Reading a nanobody interface on a diatom thioredoxin domain

The starting design is a nanobody that sits against helices and an adjoining loop of a thioredoxin domain-containing protein from Bacillariophyta. All structures and outcomes here are computed; none is measured.

Target: MVVPAIKPGEVVHCSSEEDYFEILQLAGDKLVVVDCFAEWCPPCKAIAPVFEAFARQHPQVVFLKVDVDHVPTIKSILSVWAMPTFAFVKHGSKVGSFVGAKESMLKYGIENDGNVGICSSCAIM

Starting nanobody: DVQLQASGGGSVQAGGSLRLSCVASQNISSFYFLGWYRQVPGSQRERVALINSQGIVYAGSVEGRFTISRDNAKNSIYLQMNNLKPEDSAVYYCRAMGRGSYWGQGTQVTVSS

Predicted complex (target, then binder):
Amino acid sequence: MVVPAIKPGEVVHCSSEEDYFEILQLAGDKLVVVDCFAEWCPPCKAIAPVFEAFARQHPQVVFLKVDVDHVPTIKSILSVWAMPTFAFVKHGSKVGSFVGAKESMLKYGIENDGNVGICSSCAIM
Amino acid sequence: DVQLQASGGGSVQAGGSLRLSCVASQNISSFYFLGWYRQVPGSQRERVALINSQGIVYAGSVEGRFTISRDNAKNSIYLQMNNLKPEDSAVYYCRAMGRGSYWGQGTQVTVSS
Repeated sequence: MVVPAIKPGEVVHCSSEEDYFEILQLAGDKLVVVDCFAEWCPPCKAIAPVFEAFARQHPQVVFLKVDVDHVPTIKSILSVWAMPTFAFVKHGSKVGSFVGAKESMLKYGIENDGNVGICSSCAIM
Repeated sequence: DVQLQASGGGSVQAGGSLRLSCVASQNISSFYFLGWYRQVPGSQRERVALINSQGIVYAGSVEGRFTISRDNAKNSIYLQMNNLKPEDSAVYYCRAMGRGSYWGQGTQVTVSS
């Protein structure tokens, strides 16, 4: 029943399907970066501080963390098949995603408005 | 202000079919998600189906039996409900969600055994 608040520079924790929809509404035109994690996932834990640091560095971007085992609708909406998955969302639509605890891909996606489908530093499409 | 007008509810016997329609007063292509929810008295509304530009999500209890669709030209969304069960009896609400969240007034579906 608690409506989530978006505070610039802080990671928002999403605990329900409705939280996700409300966060998207509050984000408006802002890029939303979604950290799709599971509690059993060591790489997810390892990259969490990096995600938080990126949130502090990019207050104009909404950083959202979702435990996809507890919110399976979000797993379906974002097509999550492995953890961690980082999804980039604009106006309710996923504009990019990648699998794995990859700091350089996360930075690239944030800086390129979520477009990670073709990563220039990766050289492979 | 967006208005949603739901229709198509009614009474049917188990195994029957109904098609729900929901007409929006504005262009539905601008919303992040469109969907159908249902509510039994004394319970919270539950998601039945969601649709966006990238896909569709169904509640497990209706998958394979219900189909959500949309017609952007008619500003309408639909729910085709096949092989109805008494457990599907509820008030069905359409929802449009984007920068705001909007609900239809609901339409009653009653499935008798």

Numbering is sequential along each chain, not by an antibody scheme. Residues belong to the binder unless marked as the target's.

F33 in CDR1, L50 in CDR2 and M97 in CDR3 gather around target F21. Framework R47 forms a salt bridge with target E17, and CDR3's R95 with target E18. Each step edits the incumbent, the best design so far.

Q: What does F33Y+G98R do to the starting design?

A: It is strongly disfavored by the calculation. F33 lies against target Y20, F21 and I77, and G98 in CDR3 grazes target Q25, but the variant has no reliable placement. A hydroxyl may suit that greasy patch poorly, or arginine may crowd CDR3.

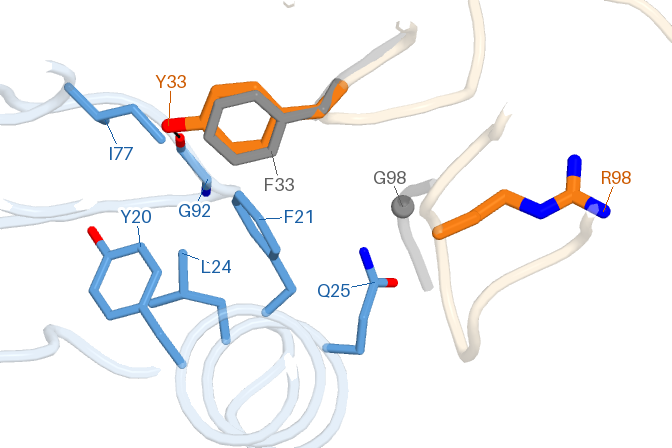
F33Y+G98R near target F21, Q25 and I77, with old side chains gray, new ones orange and target residues blue. The close-ups each come from a single predicted structure, whose polar contacts are dashed; the text counts only contacts that most of the models share.

Q: How does V57N+R99Y fare?

A: The variant is expected to be a much weaker binder. V57 in CDR2 rests on target S76, while R99 in CDR3 only brushes target Q25. With no dependable pose, these light contacts leave the loss unexplained.

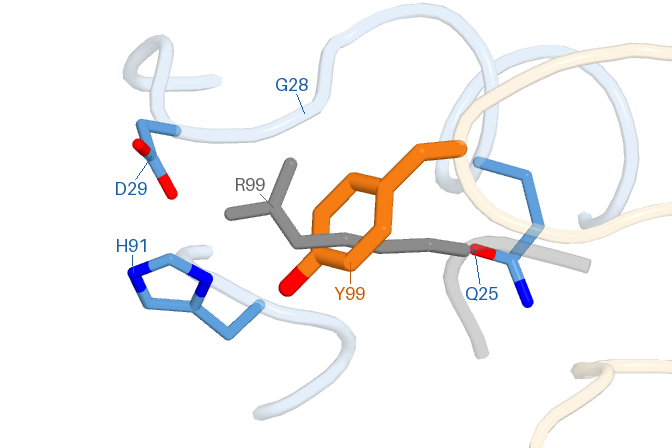
R99Y beside target Q25, G28 and D29.

Q: What about Q54E+G98Y?

A: The calculation strongly disfavors it and finds no settled pose. Q54 in CDR2 lies along target S93 and K94, hydrogen-bonding to the lysine's backbone. Glutamate could plausibly pair with that lysine, so bulk replacing glycine 98 may be the difficulty.

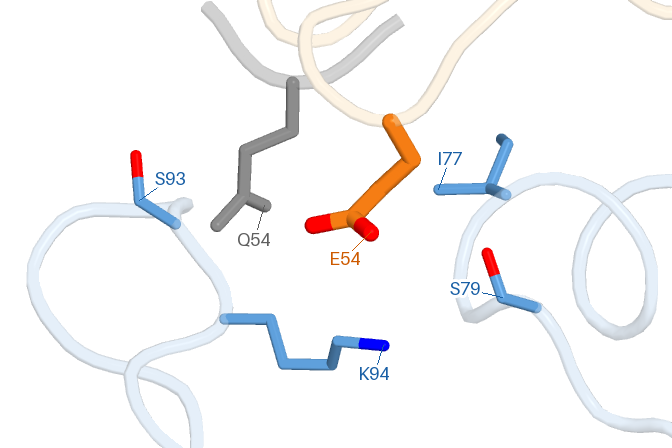
Q54E beside target S93 and K94.

Q: What follows from Y32W+G100L?

A: This design is expected to be a much stronger binder and becomes the incumbent. In CDR1, W32 keeps tyrosine's contacts with target L24, H91 and G92 and also reaches target Q25. L100 in CDR3 skims that glutamine as glycine did, while S101 gains a hydrogen bond to it. The broader ring probably helps, though a shift in CDR3 may contribute.

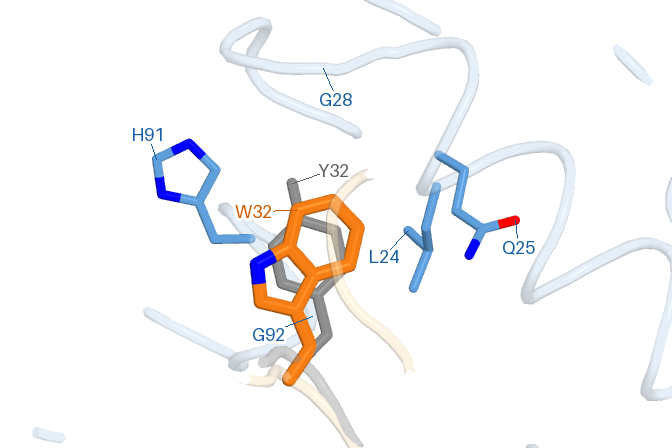
Y32W among target L24, Q25, H91 and G92.

Q: Where does F33D+Q54S+S101Q lead?

A: It is heavily disfavored by the calculation, with no trustworthy pose. The edits disturb F33's hydrophobic packing, Q54's contact with target K94 and S101's hydrogen bond together. Burying aspartate against target F21 and I77 would likely be costly.

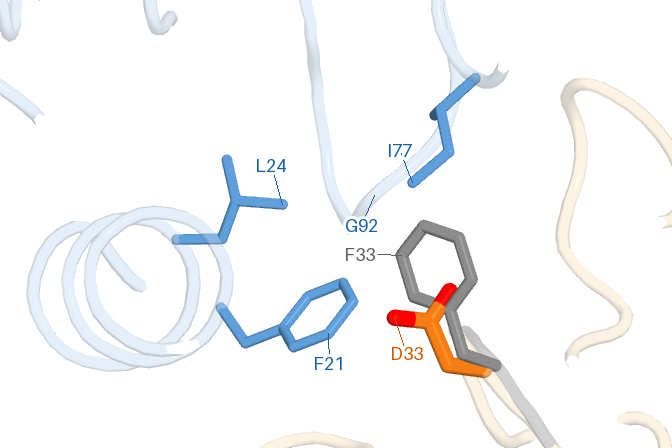
F33D near target F21 and I77, laid onto the earlier design's pose.

Q: And Q54Y+R95H+M97L?

A: Much weaker binding is expected, and the binder's position becomes uncertain. Shorter and mostly neutral, histidine is unlikely to reproduce R95's salt bridge with target E18. Yet the side chains meeting target K94 and F21 also change, so the cause is unresolved.

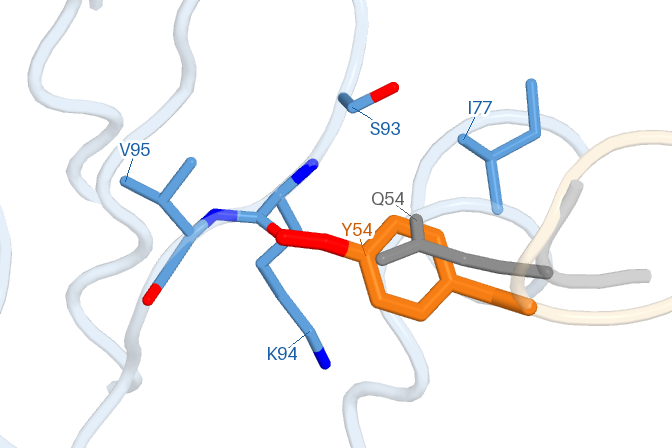
Q54Y near target S93, K94 and V95.

Q: What does S53D+L100E change?

A: The calculation rates it about level, and the incumbent stays. In CDR2, D53 turns a faint contact with target S93 into a hydrogen bond, and M97 now touches target Q25. E100 skims that glutamine as leucine did, suggesting that position 100 need not be hydrophobic.

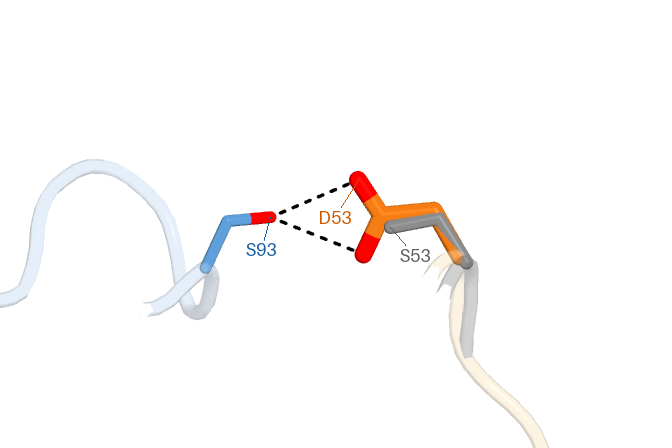
S53D beside target S93.

Q: How is R95D+R99Y received?

A: It is strongly disfavored, and no credible pose emerges. Aspartate replaces the positive partner of target E18 with a like charge, which probably repels. R99, at the fringe of target Q25, G28 and D29, is lost too.

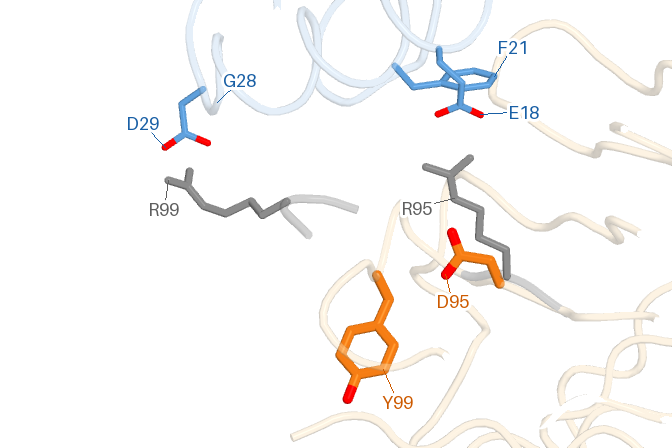
R95D+R99Y near target E18, F21 and D29, laid onto the earlier design's pose.

Q: What comes of F33L+L50W?

A: A far weaker binder is expected. Both original residues press on target F21, and the variant cannot be placed with confidence. Shrinking one and enlarging the other keeps the patch hydrophobic but may spoil its shape.

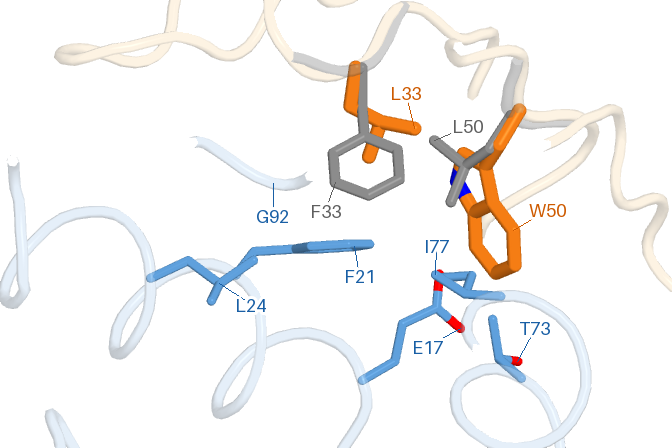
F33L+L50W around target F21 and I77, laid onto the earlier design's pose.

Q: What is the verdict on N52I+R99L?

A: The calculation disfavors it by a wide margin and gives no firm pose. N52 in CDR2 only grazes target G92, so contacts explain little. Every replacement of R99 has accompanied a large loss, perhaps because its charge complements nearby target D29.

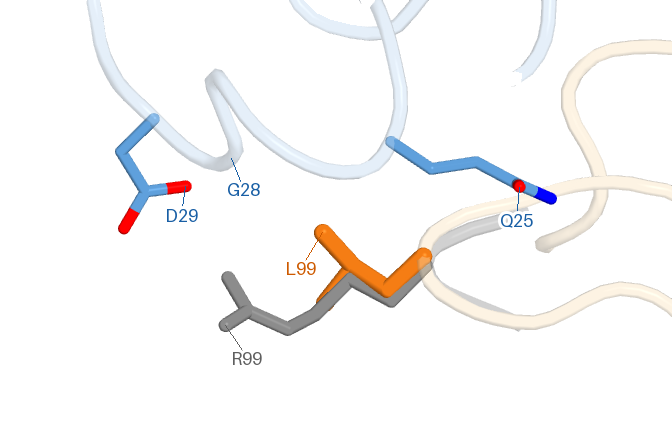
R99L near target Q25, G28 and D29.

Q: How about F33L+R95L+L100P?

A: This variant is expected to bind far more weakly, and its placement is unresolved. It removes the ring against target F21 and the charge facing target E18, while proline restricts the CDR3 backbone. Any of these could matter.

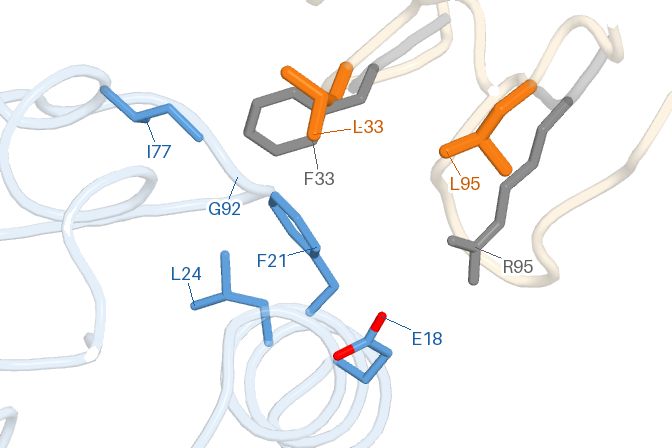
F33L+R95L near target E18, F21 and I77.

Q: What happens with F33V+M97L+G98I?

A: It is strongly disfavored, again without a reliable pose. Valine offers target F21 and I77 less surface, and leucine reshapes another contact with that phenylalanine. G98's backbone hydrogen-bonds to target Q25 in the incumbent, an approach that a bulky side chain might obstruct.

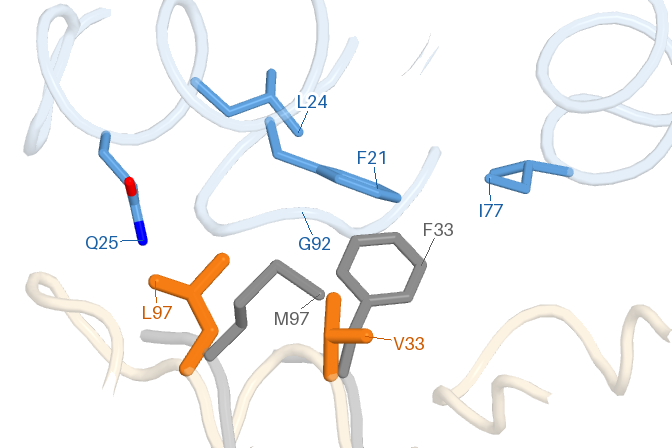
F33V+M97L near target F21 and I77, laid onto the earlier design's pose.

Q: What does S53N+Q54D+M97I bring?

A: It is favored by the calculation and becomes the incumbent. D54 trades glutamine's contacts for a salt bridge with target K94 and a backbone hydrogen bond to target S79. I97 stays on target F21, and N53 still just brushes target S93. Meanwhile F33 extends to target Y20 and L24, and N52 hydrogen-bonds to the backbone of target I77. Charge pairing and closer seating may both contribute.

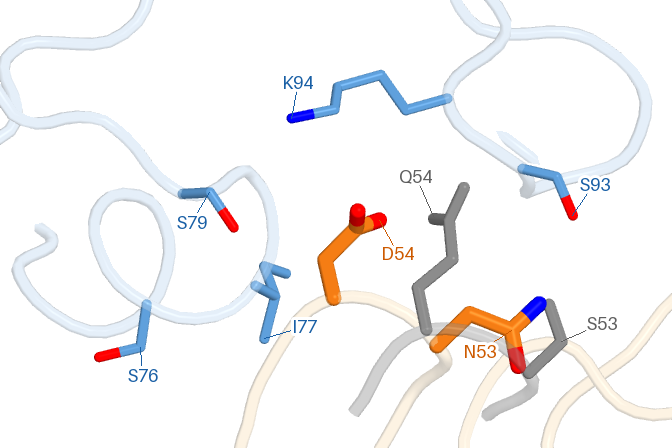
S53N+Q54D near target S79, S93 and K94.

Q: Where does F33M+I97L leave the design?

A: It is expected to be a much weaker binder. M33 retains target F21 and I77 but loses Y20 and L24, while L97 still meets target F21. L50 comes away from that ring and N52 from target I77, although R47 adds packing on target T73. The hydrophobic cluster appears to loosen, suggesting that shape matters as well as greasiness.

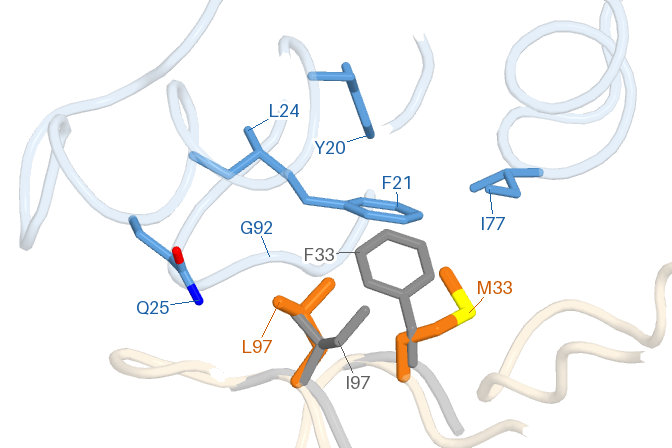
F33M+I97L among target Y20, F21, L24 and I77.

Q: What results from N52W+S101T?

A: Stronger binding is expected, making this the incumbent. W52 gives up asparagine's hydrogen bond and spreads over target S76 and I77, while T101 preserves the bond to target Q25. F33 loses target Y20 and L24, and D54 its bond to target S79. The indole's broad surface may outweigh those losses.

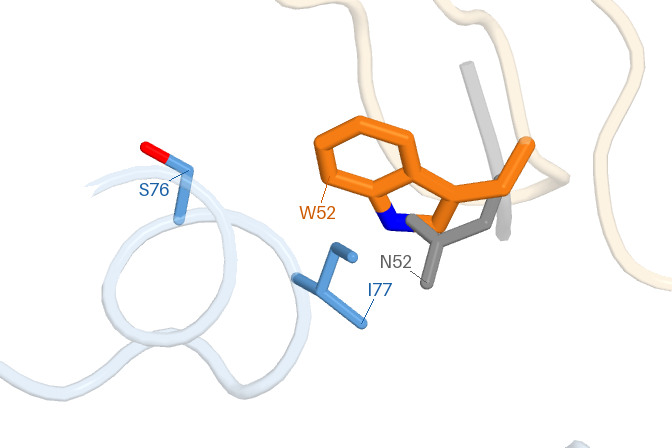
N52W beside target S76 and I77.

Q: What about S30N+W52N+T101S?

A: The calculation disfavors it, so the incumbent remains. N52 regains its hydrogen bond to target I77's backbone, S101 still bonds to target Q25, and F33 recovers target Y20 and L24. Position 30 in CDR1 makes no lasting contact either way. This supports the previous pair of edits without separating them.

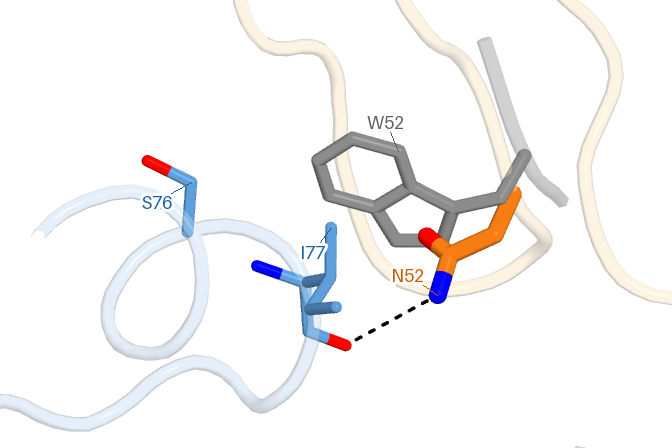
W52N beside target S76 and I77.

The best design overall carries Y32W+N52W+S53N+Q54D+M97I+G100L+S101T. It has a confidently modelled interface and is expected to be a much stronger binder than the start.

Final nanobody: DVQLQASGGGSVQAGGSLRLSCVASQNISSFWFLGWYRQVPGSQRERVALIWNDGIVYAGSVEGRFTISRDNAKNSIYLQMNNLKPEDSAVYYCRAIGRLTYWGQGTQVTVSS

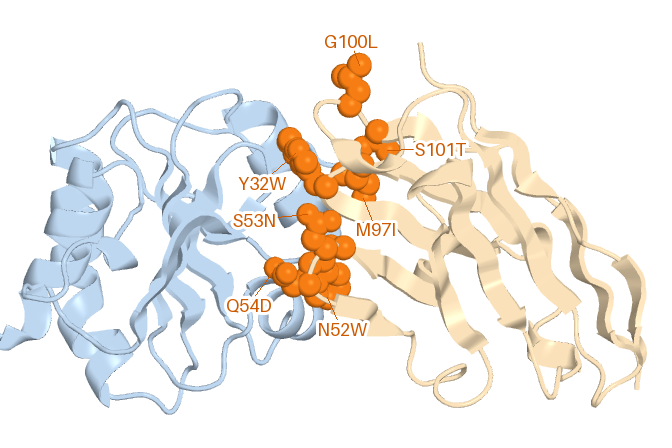
The final complex, with the target pale blue, the binder pale orange and side chains that differ from the start as orange spheres.

The predictions favor a fitted hydrophobic cluster of F33, L50 and I97 around target F21. Large aromatics flank it: W32 covers target L24, Q25, H91 and G92 and hydrogen-bonds to the histidine's backbone, while W52 covers target S76 and I77. R47 and R95 supply positive charge for target E17 and E18, with R47 also bonding to target T73. Target Q25 takes hydrogen bonds from G98's backbone and a small hydroxyl side chain at 101. Aspartate at 54 belongs to a favored step, but its salt bridge is not among the final design's main contacts.

Although no edit is tested alone, the predictions argue against replacing F33, removing the charge at 95 or 99, adding bulk at 98, or choosing leucine at 97.